Designing a minibinder against peptide deformylase

The target, peptide deformylase from the Parcubacteria group: MAKIYPIIKSKNPLLRKVSSEIEPAKFGSNLLKKLFLDMTATMYKKDGIGLAAPQISKNIRMVVINTAEGPICMINPVITKRSTTQELGEEGCLSVPGVFGQVNRYKSVDCQFIDENGQKNLIKANKMMARVIQHEIDHLDGILFIDKLEPGSKSSDRKTERPAVKK

The starting binder, 84 residues long: MEELKRQRDELLKLLADPEFEERVRRALPKEEDRRDLFEQMESLVESLEELIAAGPEATDEKVDHQLNKFRFIMKQIDEALKNQ

Structure prediction before any mutation:
Amino acid sequence: MAKIYPIIKSKNPLLRKVSSEIEPAKFGSNLLKKLFLDMTATMYKKDGIGLAAPQISKNIRMVVINTAEGPICMINPVITKRSTTQELGEEGCLSVPGVFGQVNRYKSVDCQFIDENGQKNLIKANKMMARVIQHEIDHLDGILFIDKLEPGSKSSDRKTERPAVKK
Amino acid sequence: MEELKRQRDELLKLLADPEFEERVRRALPKEEDRRDLFEQMESLVESLEELIAAGPEATDEKVDHQLNKFRFIMKQIDEALKNQ
Repeated sequence: MAKIYPIIKSKNPLLRKVSSEIEPAKFGSNLLKKLFLDMTATMYKKDGIGLAAPQISKNIRMVVINTAEGPICMINPVITKRSTTQELGEEGCLSVPGVFGQVNRYKSVDCQFIDENGQKNLIKANKMMARVIQHEIDHLDGILFIDKLEPGSKSSDRKTERPAVKK
Repeated sequence: MEELKRQRDELLKLLADPEFEERVRRALPKEEDRRDLFEQMESLVESLEELIAAGPEATDEKVDHQLNKFRFIMKQIDEALKNQ
């Protein structure tokens, strides 16, 4: 069975470190496949639409994202193209419970990454998927969405851990 | 909407089935693992019922998220029971 990891919160300094790239020798390994499974289970149990490895105390460049076709794993993700335009949208984070606000993100991005089978992939993302990719990659660089809040847009309403599907 | 109802009904059937409970007990000998699985199944039923009640007000994104969560949980169950 998949393991559920505790989510570390914004005061934990590990969230501010730059995560390490995963070595190519580990691509496609059973260890990373297991971690993908566990991160996916953790994301869904917490009702998130994305999760970055630093949020579970692992300082590596790995994220999982819910897509219309199911969960995907991104190892060493890199944004290779960004739209010229941005849009404001509401964000929340599993590591900053009860806080949300408007964040300006590129409307679309191209993201190159390694999948759980060790294969190179490219995703061209827009709308919510583009937003989630940018949010999760920020985690890998020690950046939280609260660093990028539009002035005056912060809300401390009831918990909302990510822009996520209601329980 | 019919898919949400089918998934909810499948979960409820499994949760009420003593044969399923016994198979899970054999596959997951640690009580903590069994408790975690049943809690996730019950939570998913609750979430599915909320979306069904919301009807057309449920967004495609919320529906897709719950459908993916269901498929993920069922795959975990199938994996566990295959080893019996």

The site combines a target helix (Leu37, Thr40, Ala41, Tyr44, Lys45) with Asn66 on a strand and loops spanning Met1–Ile4, Asp47–Ile49 and Thr67–Gly70. The binder meets it mainly through its third and fourth helices. All structures and outcomes here are computed predictions, untested by experiment. Below, residues belong to the binder unless called the target's.

What happens if we change aspartate 36 to arginine, glutamate 50 to asparagine, lysine 62 to phenylalanine and glutamine 76 to lysine? Result: predicted binding is much weaker, and the binder cannot be placed reliably. Arg36 puts a positive charge where aspartate paired with the target's Lys45, a plausible but unproven cause.

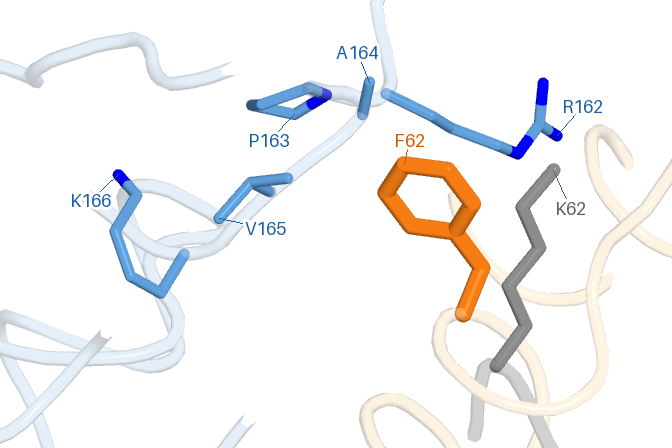
Lysine 62 to phenylalanine near target Ala164–Lys166, with the old side chain gray, the new orange and the target blue. Throughout, dashed lines are the polar contacts of just the one model drawn; the discussion ignores those that don't recur across predictions.

How about histidine 65 to phenylalanine, leucine 67 to isoleucine and asparagine 68 to histidine? Result: the modelled interaction gets weaker. The binder shifts, with position 65 leaving the target's Tyr44 and Asp47, and position 68 losing its hydrogen bond to the target's Asn66.

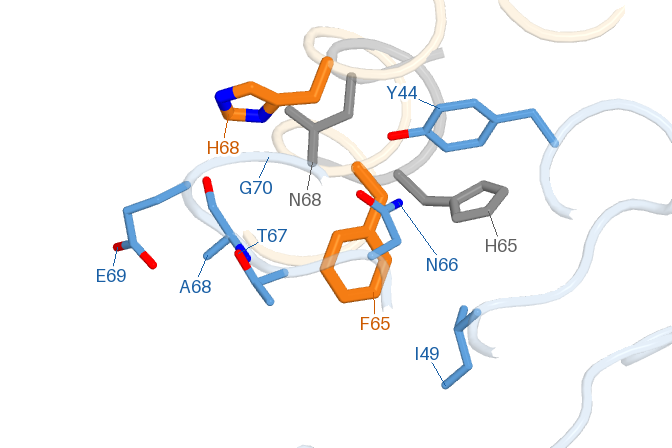
Histidine 65 to phenylalanine and asparagine 68 to histidine, with target Tyr44 and Asn66–Gly70.

Suppose we change glutamate 50 to arginine, aspartate 64 to asparagine, histidine 65 to phenylalanine and arginine 71 to lysine? Result: predicted binding is stronger, making this the running best. Phe65 fills histidine's place against the target's Tyr44, Asp47–Ile49 and Asn66, while Asn64 gains a hydrogen bond to the target's Ala68 backbone. Either could help, though neither is tested alone.

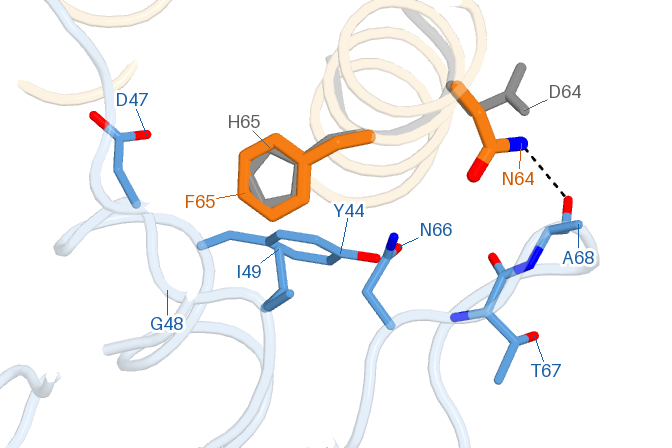
Histidine 65 to phenylalanine and aspartate 64 to asparagine, with target Tyr44, Ile49 and Ala68.

What about leucine 28 to isoleucine, glutamine 40 to arginine and phenylalanine 72 to leucine? Result: the combination is predicted to be very damaging, with no dependable binding arrangement. Phe72 lay against the target's Leu37, Thr40, Ala41 and Tyr44. Leucine may cover that patch poorly, and Arg40 may repel the target's Lys45.

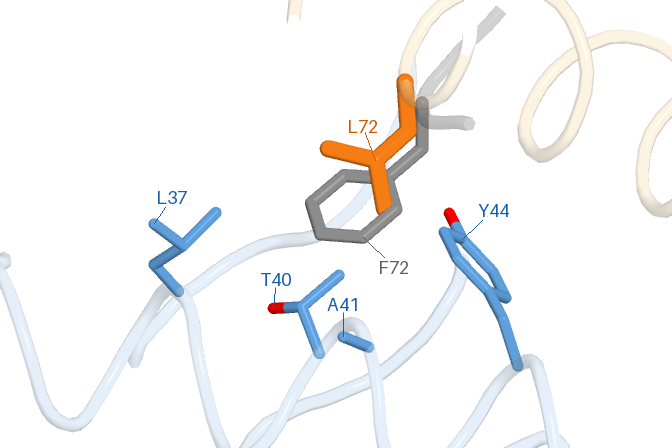
Phenylalanine 72 to leucine, with target Leu37, Thr40, Ala41 and Tyr44.

What follows from arginine 50 to lysine and lysine 75 to glutamate? Result: the pair is predicted to stabilize the complex and joins the running best. Neither new residue holds a contact, so the effect may be indirect: Asp36 and Gln40 now engage the target's Lys45.

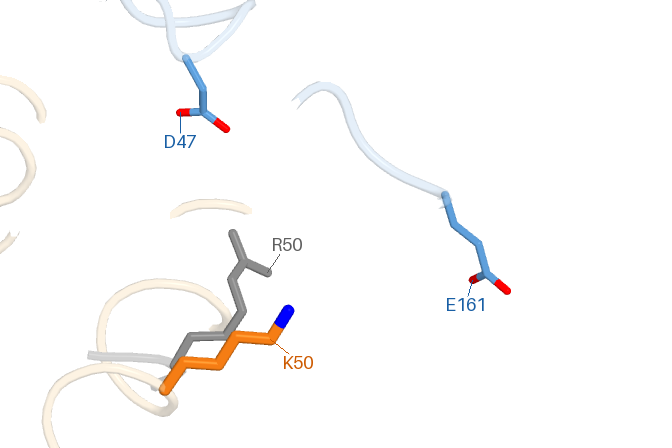
Arginine 50 to lysine, with target Asp47 and Glu161.

And glutamine 7 to lysine, in the first helix? Result: this is predicted to be advantageous and is carried forward. Neither side chain reaches the target, so contacts offer no explanation.

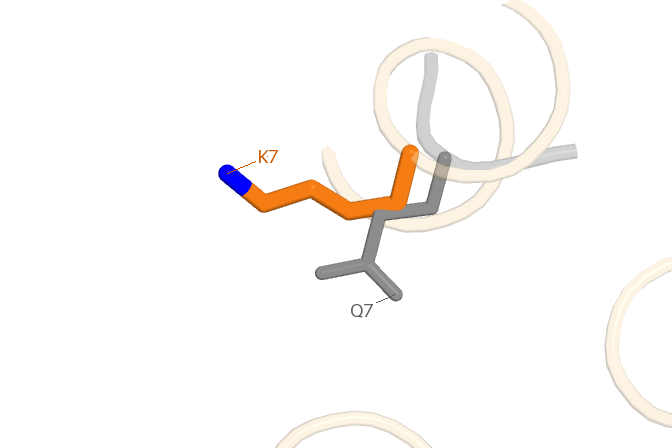
Glutamine 7 to lysine, with no target residue close enough to draw.

What do glutamate 61 to glutamine, asparagine 64 to aspartate and lysine 69 to arginine do? Result: the modelled interaction gets far weaker. Lys69 formed a salt bridge with the target's Asp47 and a hydrogen bond to its Tyr44 backbone. Arginine keeps neither, suggesting that charge alone is insufficient. Asp64 also lets go of the target's Ala68.

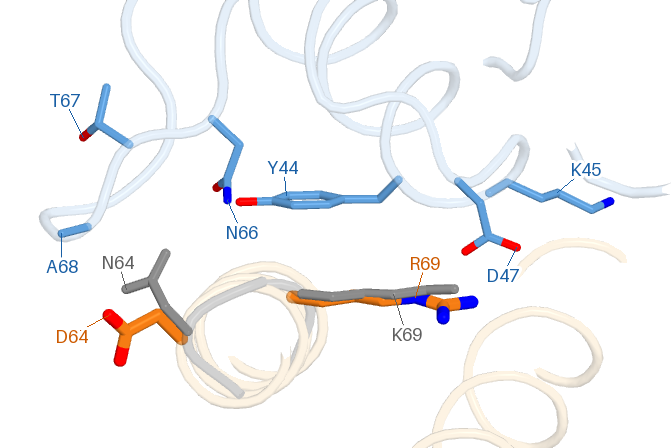
Lysine 69 to arginine and asparagine 64 to aspartate, with target Tyr44, Asp47 and Ala68.

How does asparagine 68 to histidine fare alone? Result: predicted binding is much weaker. Hydrogen bonds to the target's Asn66 and Thr67 give way to others with its Ala68 and Gly70 backbone. Meanwhile Asn64 loses its hydrogen bond and Phe65 slips off the target's Tyr44 and Asp47, so the ring seems to unsettle its neighbours here.

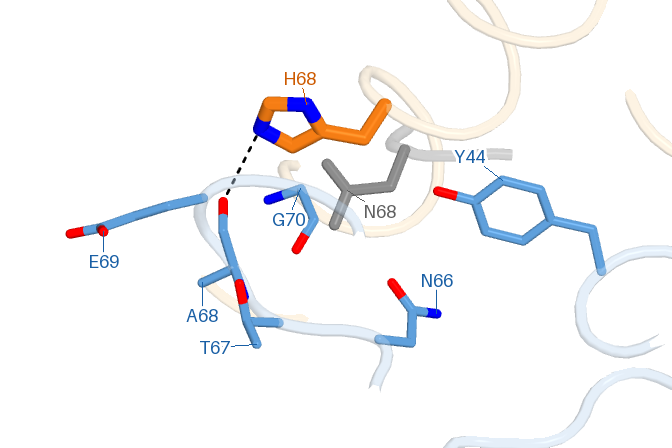
Asparagine 68 to histidine, with target Tyr44 and Asn66–Gly70.

What if lysine 50 to arginine accompanies asparagine 68 to histidine? Result: together they are predicted to destabilize the complex greatly. Arg50 has no lasting contact, His68 makes the same exchange, and Asn64 loses the target's Ala68.

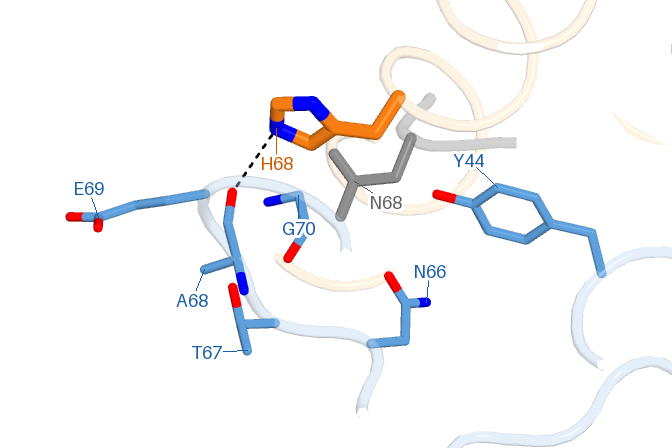
Asparagine 68 to histidine beside target Asn66–Gly70.

What about phenylalanine 72 to aspartate? Result: this is predicted to be severely damaging, and the binder finds no reliable placement. A small charged group replaces a ring on the target's largely nonpolar helix face, so this single change suggests that the packing there is central.

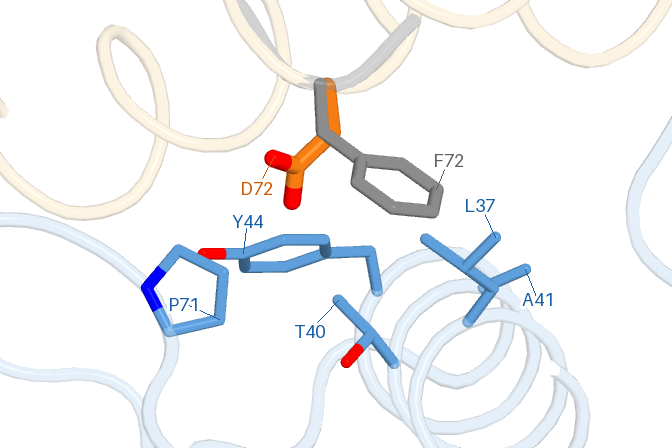
Phenylalanine 72 to aspartate, overlaid on the earlier pose, with target Leu37, Thr40, Ala41 and Tyr44.

Suppose glutamate 61 to aspartate comes with asparagine 68 to histidine? Result: predicted binding falls sharply. Asp61 only grazes the target's Ala68, the binder shifts, and Phe65 again leaves the target's Tyr44 and Asp47.

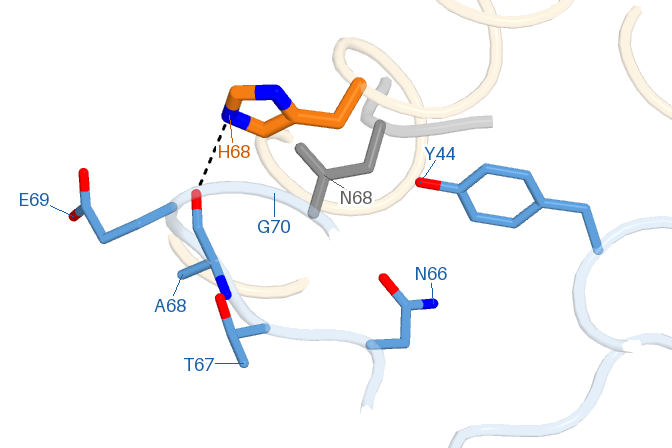
Asparagine 68 to histidine near target Tyr44 and Asn66–Gly70.

What comes of leucine 28 to phenylalanine, aspartate 36 to methionine, lysine 62 to tyrosine and phenylalanine 72 to valine? Result: the modelled interaction gets much weaker. Val72 misses the target's Leu37 and Ala41, consistent with a need for bulk. However, Met36 also gives up the salt bridge, and Gln76 releases the target's N-terminus.

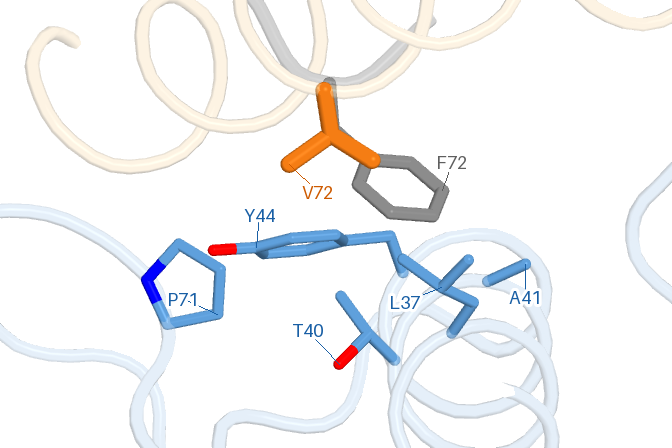
Phenylalanine 72 to valine, with target Leu37, Thr40, Ala41, Tyr44 and Pro71.

How about aspartate 36 to asparagine, glutamine 40 to leucine and glutamate 61 to asparagine? Result: predicted binding is weaker. Leu40 spreads across the target's Ile4, Ala41, Tyr44 and Lys45, but neutral Asn36 cannot form a salt bridge with that lysine. The extra packing may not make up for the lost charge.

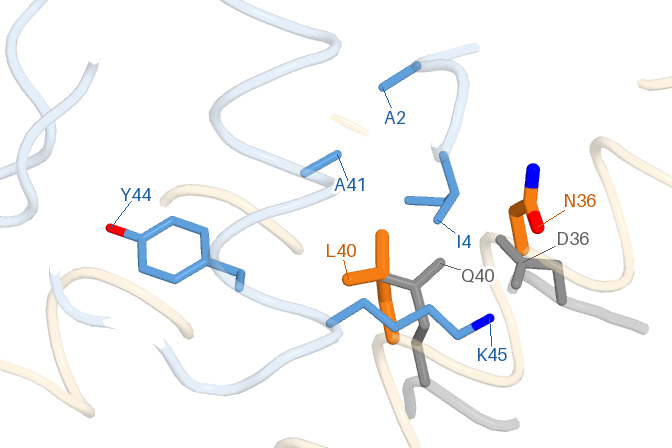
Glutamine 40 to leucine and aspartate 36 to asparagine, with target Ile4, Tyr44 and Lys45.

What does lysine 69 to phenylalanine do? Result: it is predicted to destabilize the complex. The ring rests against the target's Tyr44 and Lys45, but cannot supply lysine's hydrogen bond or its salt bridge to the target's Asp47. Polar contacts appear to matter here.

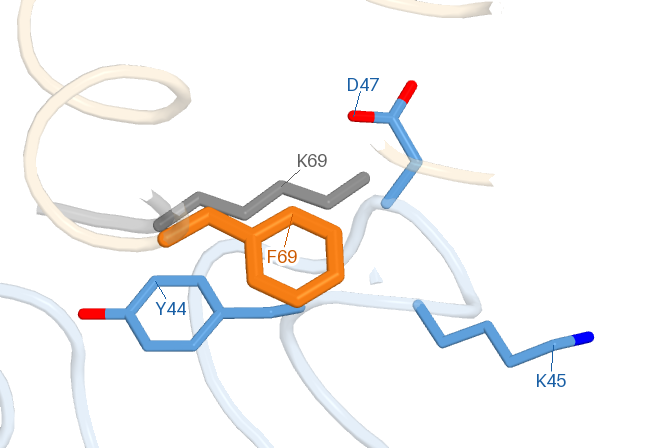
Lysine 69 to phenylalanine, with target Tyr44, Lys45 and Asp47.

What if we combine glutamine 40 to leucine, leucine 44 to alanine and asparagine 68 to histidine? Result: the modelled interaction gets stronger, and this becomes the running best. Leu40 adds packing on the target's Tyr44, and His68 bonds to its Ala68 and Gly70 backbone while Phe65 stays seated. Asp36 trades its salt bridge for a hydrogen bond to the target's Ile4 backbone. Ala44 makes no steady contact. Since histidine alone was predicted to be very damaging, its companions probably help accommodate it.

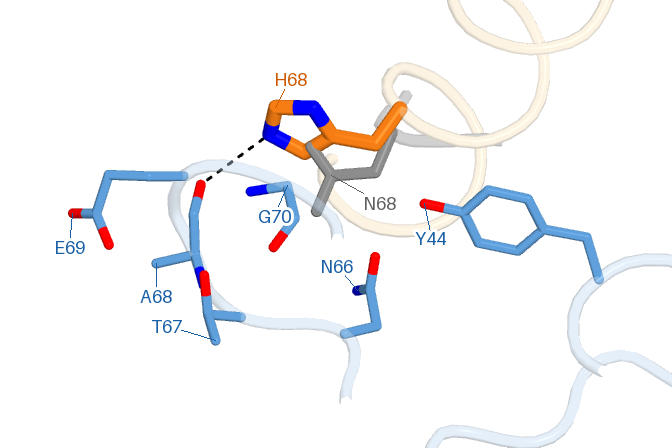
Asparagine 68 to histidine, shown with target Tyr44 and Asn66–Gly70.

What about glutamate 61 to leucine, asparagine 64 to valine, phenylalanine 65 to leucine and histidine 68 to asparagine? Result: predicted binding is weaker. Asn68 recovers its original hydrogen bonds, and Leu61 and Val64 touch the target's Ala68. But the binder shifts and Leu65 loses the target's Tyr44 and Asp47–Ile49, perhaps for want of a flat ring.

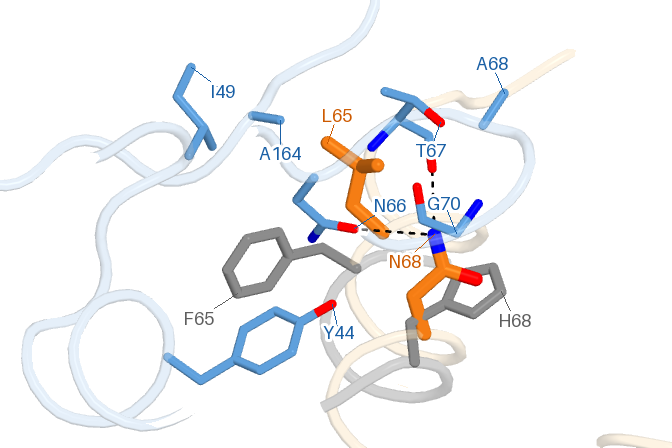
Phenylalanine 65 to leucine and histidine 68 to asparagine, with target Tyr44, Ile49 and Asn66–Ala68.

And glutamate 39 to aspartate? Result: this is predicted to be tolerated, with little difference, and the running best stands. The shorter acid keeps its charge and settles against the target's Lys45, which glutamate only brushed, while Leu40 moves off the target's Tyr44.

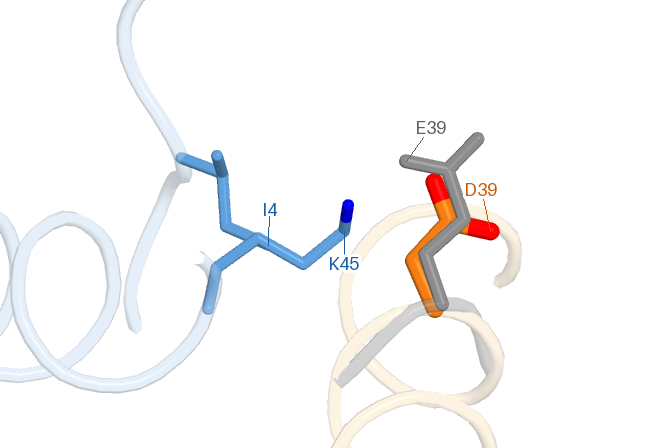
Glutamate 39 to aspartate, with target Ile4 and Lys45.

What happens with leucine 28 to glutamine, aspartate 33 to phenylalanine, leucine 40 to valine and phenylalanine 65 to leucine? Result: the set is predicted to be very damaging. Gln28 and Phe33 touch the target's Met1, but Val40 and Leu65 both lose its Tyr44. Smaller side chains may leave that ring poorly covered.

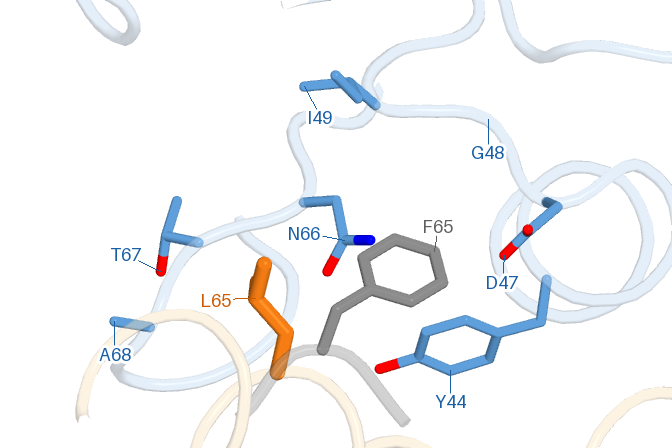
Phenylalanine 65 to leucine, with target Tyr44, Asp47–Ile49 and Asn66–Ala68.

The overall best is the design that combined Leu40, Ala44 and His68, inheriting Lys7, Lys50, Asn64, Phe65, Lys71 and Glu75. Its predicted binding is far stronger than the starting binder's, and its interface is modelled with confidence.

Its sequence: MEELKRKRDELLKLLADPEFEERVRRALPKEEDRRDLFELMESAVESLEKLIAAGPEATDEKVNFQLHKFKFIMEQIDEALKNQ

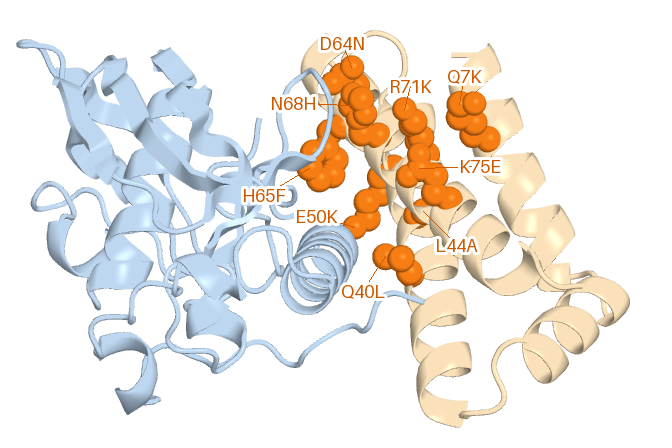
The final complex, with the target pale blue, the binder pale orange and side chains that differ from the start as orange spheres.

So what does this target want? The predictions favor surrounding the target's Tyr44 with a large aromatic at 72, a ring at 65, leucine at 40 and lysine at 69, which also pairs with the target's Asp47. At the edges, Leu28, Asp36 and Gln76 hold the target's N-terminal loop. His68 suits the target's Ala68–Gly70 loop, but is favored only alongside Leu40 and Ala44. The predictions argue against a charged residue at 72 or replacing Lys69 and, less certainly because other changes came along, against smaller aliphatic side chains at 65 or 72 and removing the acid at 36.